Researcher: The target is a bacterial cytochrome c.

Target sequence: MIAARSMLFAAMLLIATSSLRADPRTDYLLHCSGCHLPDGTGHSPQVPTLHDVIGRLVAEPAGRSYIVRVPGASQVPIDDKRLTELVNWILTEFNSDTLPENFRLLTEREVKRARDEVLADPARYRAENFPDY

Starting minibinder: SLIEQIIEYILLKIEIIIMKKLIKKYKKQGNYQLYKYFKIMLKFAKKLLKEAKKELIEMIKKILQ

Predicted complex (target, then binder):
């Protein structure tokens, strides 16, 4: 009776949370789009665009880690699997024209490693390591 | 559209809440560099929120009047 109602309510909450965690577009809207905007264009110069340049950066191993090492990405409060899906979605959604021809999706292992190596000054690191970008 | 503006406003408020939690975390951890990074981001996000609120109010005024 009361226990059955509580279990039904808990089950409904679990189903609702499963539905809401579904895809990387939802994670982008919740965690990135407030500053980068829904279309990824950002607010130059404080919030850089997510278009084109990061697709070129991931041609380099250091660039693949850099895009996750930025605190705005690495510190998002989601697990490594969801962050991996989120970053790969950003790459394919906003960078289809600039991704390398043989681009392989980031792996969860790469993302987990990069999250442990957060850059406190990502703009300086980018300028020093990717001057042509 | 009005709906898109309402959604963007709400999402920005959620991001601000998350940033405040991160700032508190890094202050406790003594991670001054990340604390400073997110303090700067929070200041900018609050500016964006003020601008979004003004735009939302203007759109509502047009619909009602």
């Amino acid at each position: 009776m009361i226990a059955a109602r509580s279990m039904l309510f808990a089950a409904m909450l679990l189903i609702a949370t499963s539905s809401l965690r579904a895809d990387p577009r939802t994670d982008y809207l919740l965690h990135c789009s407030g500053c980068h905007l829904p279309d990824g264009t950002g607010h130059s110069p404080q919030v850089p665009t997510l278009h084109d340049v990061i697709g070129r950066l991931v041609a380099e191993p250091a660039g693949r880690s850099y895009i996750v090492r930025v605190p705005g990405a690495s510190q998002v409060p989601i697990d490594d699997k969801r962050l991996t899906e989120l970053v790969n979605w950003i790459l394919t959604e906003f960078n289809s024209d600039t991704l390398p021809e043989n681009f392989r999706l980031l792996t969860e292992r790469e993302v987990k490693r990069a999250r442990d190596e957060v850059l406190a000054d990502p703009a300086r690191y980018r300028a020093e390591n990717f001057p042509d970008y | 559209s009005l709906i898109e503006q309402i959604i963007e406003y709400i999402l920005l408020k959620i991001e601000i809440i998350i940033m405040k939690k991160l700032i508190k975390k890094y202050k406790k951890q003594g991670n001054y560099q990340l604390y400073k990074y997110f303090k700067i981001m929070l200041k900018f996000a609050k500016k964006l929120l003020k601008e979004a609120k003004k735009e939302l109010i203007e759109m509502i005024k047009k619909i009602l009047q």

Modeller: All structures and binding outcomes here are computational predictions, and none has been measured.

Researcher: The first design makes E15I, Y37F and F44H. Binder Glu15 hydrogen-bonds to the backbone of target Cys32, Ser33 and Gly34, Tyr37 rests on target Pro71 and Pro122, and Phe44 meets target His43, Gln46 and Val47. What happens?

Modeller: Predicted affinity falls sharply, so the start remains the running best. The variant has no reliable placement on the target. Isoleucine cannot make glutamate's hydrogen bonds, but any of the substitutions could be responsible.

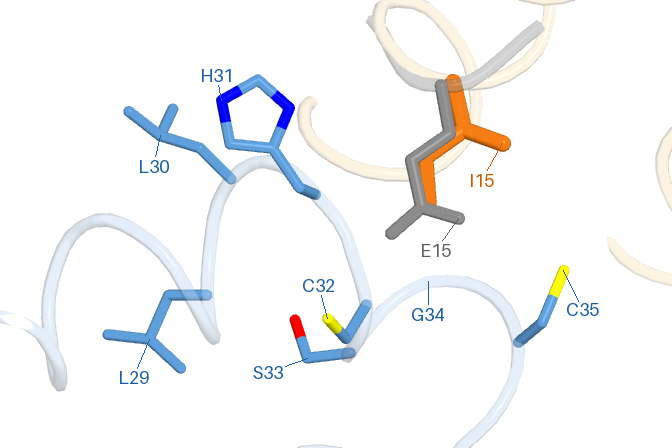
E15I is overlaid on the earlier pose near target Cys32 to Gly34, with the old side chain gray, the new one orange and target residues blue. Only one of the repeated predictions is pictured each time, with dashes for its possible hydrogen bonds; the text follows the consensus of the predictions, so the two can differ.

Researcher: What about E15N with L48T? Besides its hydrogen bonds, binder Glu15 lies against target His31, while Leu48 touches target His43.

Modeller: The modelled interface improves greatly, making this the running best. Asn15 hydrogen-bonds to the backbone of target Leu30. Thr48 bonds to the target's Gly34 backbone and His43, and touches its Leu37. Binder Tyr37 also gains a bond to the target's Gly72 backbone. Short polar side chains probably suit this exposed backbone, though the two substitutions share the credit.

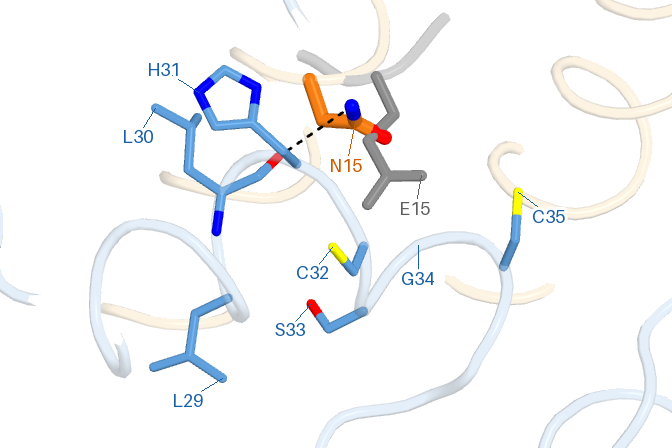
E15N is shown beside target Leu29 to Cys35.

Researcher: And L11I, Y37L and E51L? Binder Leu11 sits on target Leu29 and Leu30, Tyr37 covers target Pro71, Gly72 and Pro122, and Glu51 has no persistent contact.

Modeller: They are predicted to weaken binding substantially. Ile11 keeps the same partners and Leu51 finds none, but Leu37 reaches only target Pro71. Losing tyrosine's broad ring and its hydrogen bond is the likeliest cause.

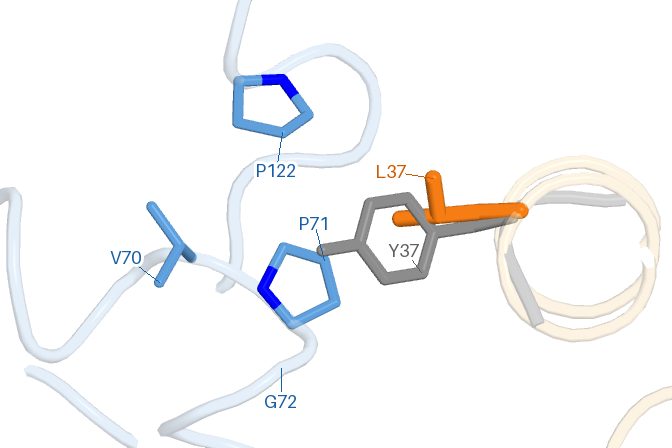
Y37L is shown with target Pro71, Gly72 and Pro122.

Researcher: How do N15A, M19Q and L22Q fare? Binder Asn15 bonds to target Leu30, Met19 lacks a stable partner, and Leu22 grazes target Gln75.

Modeller: The combination is predicted to be deleterious. Ala15 still touches target Leu30 without the hydrogen bond, and binder Leu11 loses that residue. Gln22 bonds to the target's Gln75 backbone, while Gln19 adds no contact. A poorer fit around target Leu30 may outweigh the new bond.

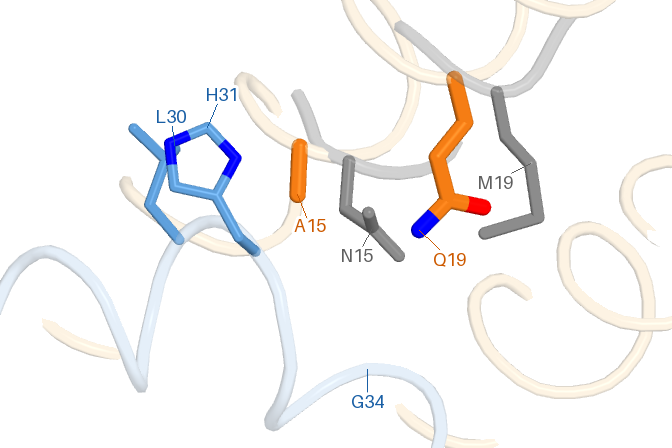
N15A and M19Q appear with target Leu30, His31 and Gly34.

Researcher: Next come E8D, L12F and F38N. Binder Glu8 rests on target Pro38, Leu12 brushes target Ser33 and Gly34, and Phe38 lies against target Pro71 and Gln75.

Modeller: Predicted affinity falls. Phe12 settles against target Ser33, Gly34 and Pro38, but Asp8 hardly reaches the target and Asn38 disengages. Binder Tyr37 also loses its hydrogen bond, suggesting that the neighbouring ring helps position it.

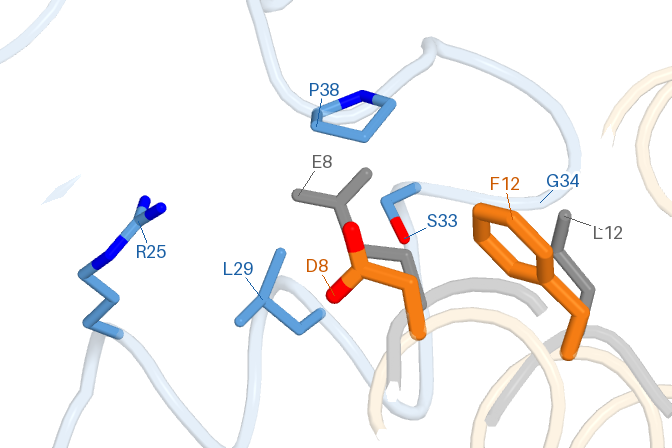
L12F and E8D appear with target Leu29, Ser33, Gly34 and Pro38.

Researcher: Suppose binder Glu8 and Phe38, with those same contacts, undergo E8I and F38M, alongside A45K. Ala45 sits against target Gly34.

Modeller: The modelled interface deteriorates. Ile8 and Met38 keep their predecessors' partners, and Lys45 bonds to the target's His31 backbone. However, binder Tyr37 again loses its hydrogen bond, and Gln33 leaves target Ala120. The second helix may sit less well despite the added contacts.

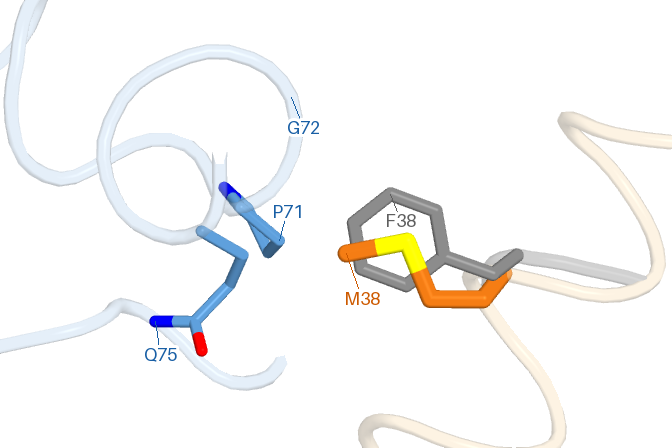
F38M is shown with target Pro71, Gly72 and Gln75.

Researcher: What do L11Y and Y26P do? Binder Leu11 contacts target Leu29 and Leu30, and Tyr26 both touches and hydrogen-bonds to target Gln75.

Modeller: Binding is predicted to weaken. Tyr11 keeps both leucines and adds target Thr26, but Pro26 lets go of target Gln75. That loss could explain the result, as could proline's tendency to disrupt helices.

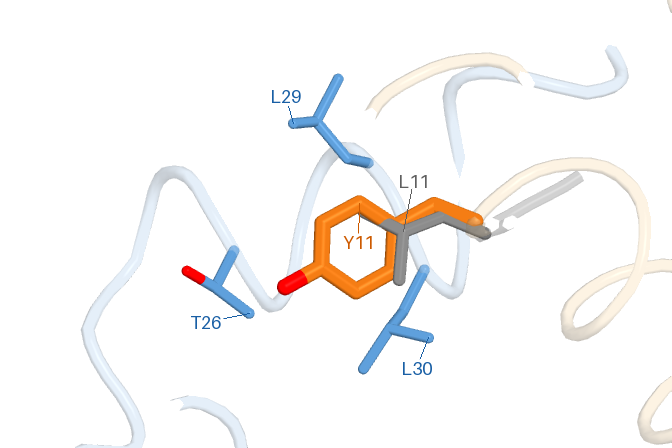
L11Y is drawn beside target Thr26, Leu29 and Leu30.

Researcher: Consider E8D, L12A and F44E. Binder Glu8 meets target Pro38, Leu12 skims target Ser33 and Gly34, and Phe44 covers target His43, Gln46 and Val47.

Modeller: This design is predicted to be strongly deleterious. Glu44 hydrogen-bonds to target His43 and retains the other partners, but Asp8 makes only marginal contact and Ala12 none. Binder Tyr37 loses its bond too. A carboxylate may be a poor replacement for a ring beside the target's nonpolar Val47.

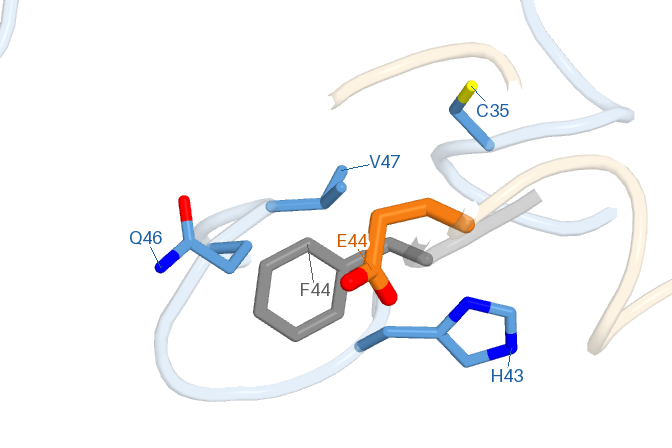
F44E is shown with target His43, Gln46 and Val47.

Researcher: And I7E, M41A and F44Y? Binder Ile7 has no regular partner, Met41 touches target Cys35 and Val47, and Phe44 occupies the patch just described.

Modeller: Predicted affinity rises, and all three enter the running best. Glu7 forms a salt bridge with target Arg25, Tyr44 preserves the ring's contacts, and Ala41 just reaches target Cys35. Binder Asn15 gains a bond to the target's Gly34 backbone. The charge pairing plausibly helps, although its effect is not isolated.

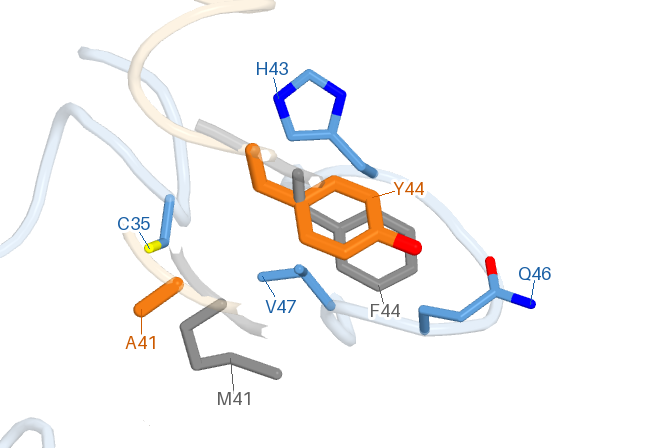
F44Y and M41A appear with target Cys35, His43, Gln46 and Val47.

Researcher: What follows from E8D and N15Q? Binder Glu8 now pairs with target Arg25 and touches its Leu29 and Pro38, while Asn15 bonds to the backbone of target Leu30 and Gly34.

Modeller: They are predicted to weaken binding. Gln15 bonds to the backbone of target His31 and Gly34, Asp8 keeps only glancing contacts, and binder Glu7 loses its salt bridge. Both substitutions conserve chemistry, so side-chain length probably matters.

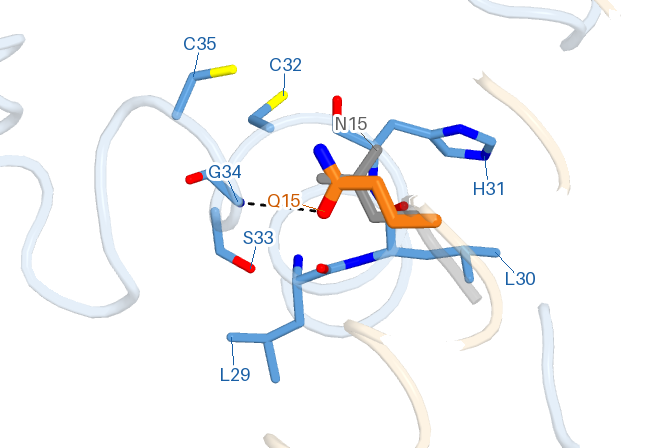
N15Q is drawn beside target Leu30, His31 and Gly34.

Researcher: How about L12Y and E51H? Binder Leu12 lightly contacts target Leu29, Ser33 and Gly34, and Glu51 holds nothing consistently.

Modeller: The pair is predicted to be roughly neutral, and the running best stands. Tyr12 lies against target Ser33 and Gly34, and His51 stays free. The added packing may be offset by binder Glu7 losing its salt bridge and Glu8 leaving target Leu29 and Pro38.

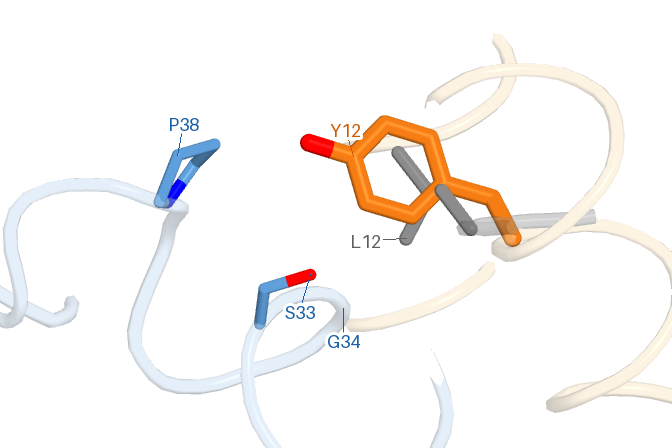
L12Y is shown with target Ser33, Gly34 and Pro38.

Researcher: Take I10K, L11F and A45L. Binder Ile10 touches target Met12, Leu11 meets target Leu29 and Leu30, and Ala45 faces target Gly34.

Modeller: Here predicted affinity falls. Phe11 adds target Thr26 and Leu45 keeps its partner, but Lys10 detaches. Binder Glu7 and Glu8 lose the same contacts as in the previous design. Bulkier side chains may displace this end of the first helix.

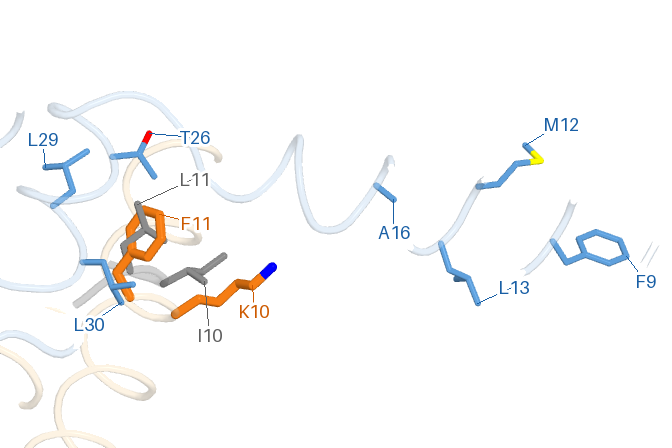
L11F and I10K appear with target Met12, Thr26, Leu29 and Leu30.

Researcher: What of I3Y and T48V? Binder Ile3 makes no lasting contact, while Thr48 hydrogen-bonds to target Gly34 and His43 and touches its Leu37.

Modeller: The modelled interface deteriorates markedly. Tyr3 remains unengaged, and Val48 keeps only target Leu37. Valine resembles threonine in shape but lacks the hydroxyl, so the missing hydrogen bonds are the probable cause, despite a new backbone bond between binder Ala45 and target Gly34.

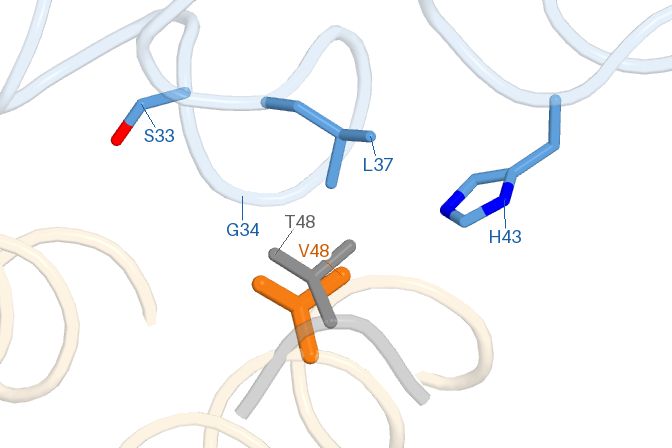
T48V is drawn with target Gly34, Leu37 and His43.

Researcher: And N15R with Y37F? Binder Asn15 bonds to the target backbone at Leu30 and Gly34, and Tyr37 does so at Gly72.

Modeller: Predicted affinity falls steeply. Arg15 bonds to the target's His31 backbone instead. Phe37 stays on target Pro71 and Gly72 but loses the hydrogen bond and target Pro122. Tyrosine's hydroxyl seems valuable, though arginine's bulk and charge could also hurt.

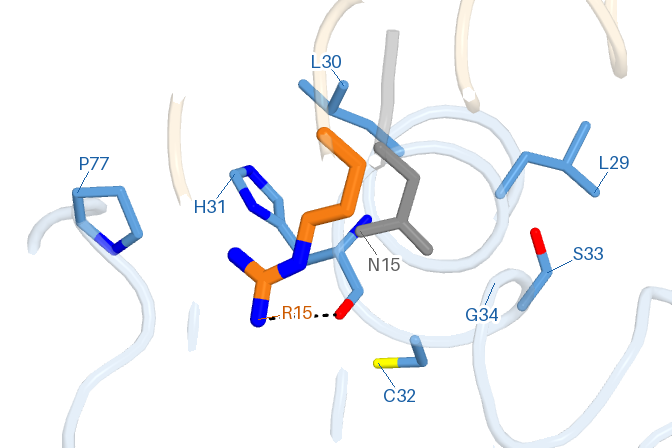
N15R is shown with target Leu30, His31, Gly34 and Pro77.

Researcher: Next are I17P, I23V and Y26W. Neither binder isoleucine engages the target steadily, and Tyr26 hydrogen-bonds to target Gln75.

Modeller: These are predicted to strengthen binding, giving a new running best. Trp26 rests on target Gln75 without the bond, while Pro17 and Val23 have no stable partners. Binder Leu34 gains target Val118 and Tyr44 gains target Cys35, yet Asn15 loses its bonds to the target backbone. Packing may compensate, but the contacts do not clearly explain the gain, especially with proline in a helix.

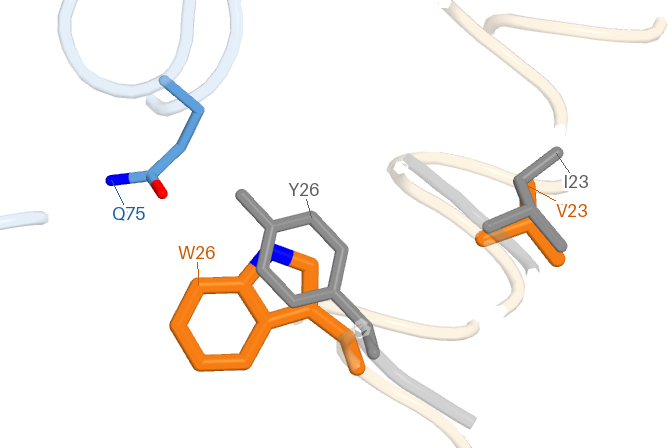
Y26W and I23V appear with target Gln75.

Researcher: What happens with K21E, W26Y and T48S? Binder Lys21 has no firm contact, Trp26 lies on target Gln75, and Thr48 holds target Gly34 and Leu37.

Modeller: The set is predicted to be deleterious. Glu21 stays free, and Tyr26 recovers its bond to target Gln75. Ser48 bonds to target Gly34 and His43 but misses its Leu37. Losing threonine's methyl group, tryptophan's larger ring, or both may account for this.

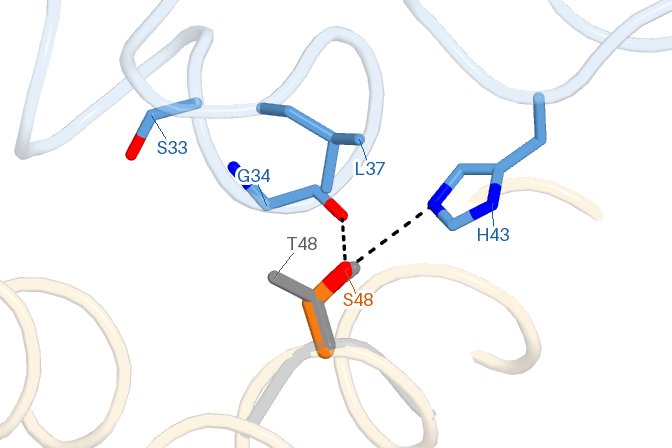
T48S is drawn with target Gly34, Leu37 and His43.

Researcher: How do I18V and L22G fare? Binder Ile18 sits on target Pro77, and Leu22 grazes target Gln75.

Modeller: Binding is predicted to weaken. Val18 scarcely reaches target Pro77, and Gly22 loses contact. Reduced packing and glycine's flexibility probably outweigh gains elsewhere, including binder Asn15's restored bond to target Leu30.

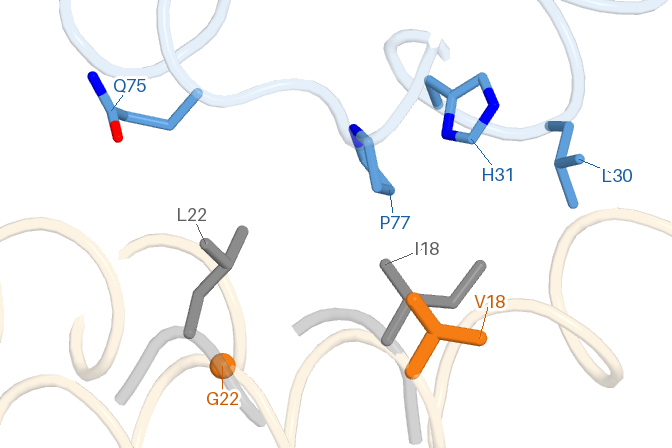
I18V and L22G appear with target Gln75 and Pro77.

Researcher: Which design is best overall?

Modeller: The one carrying I7E, E15N, I17P, I23V, Y26W, M41A, F44Y and L48T. Its interface is confidently modelled, and its predicted binding is far stronger than the start's.

Final sequence: SLIEQIEEYILLKINIPIMKKLVKKWKKQGNYQLYKYFKIALKYAKKTLKEAKKELIEMIKKILQ

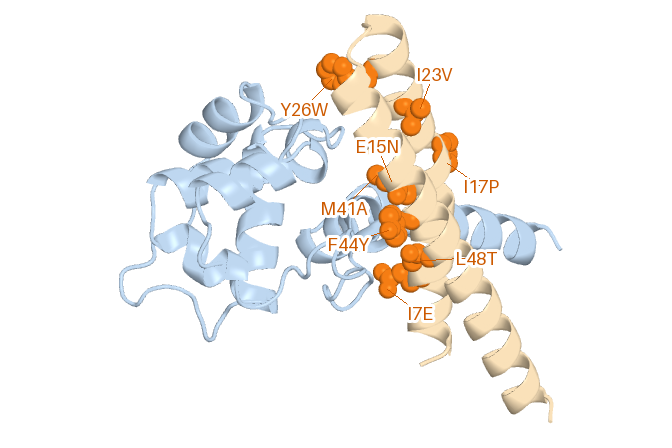
The final complex shows the target in pale blue and the binder in pale orange, with side chains that differ from the start as orange spheres.

Researcher: What does this target want from a binder?

Modeller: The predictions favor side chains that combine nonpolar packing with a hydrogen bond to the target's backbone. The clearest are binder Tyr37, on target Pro71, Gly72 and Pro122, and binder Thr48, on target Gly34 and Leu37. At binder position 15 they favor compact, neutral asparagine, although its hydrogen bonds vary.

Around these, they favor aromatic residues at binder positions 26 and 38, near target Gln75, and at 44, over target His43, Gln46 and Val47. Binder Leu11, Ile14 and Ile18 cover the target's nonpolar Leu29, Leu30 and Pro77, while Glu7 and Glu8 reach target Arg25 and Pro38.

Designs fare worse in the predictions when they remove the hydroxyl at binder position 37 or 48, put a charge at 44, replace the ring at 38, or shorten 8 or 18. Because the substitutions come in groups, each of these preferences remains an inference.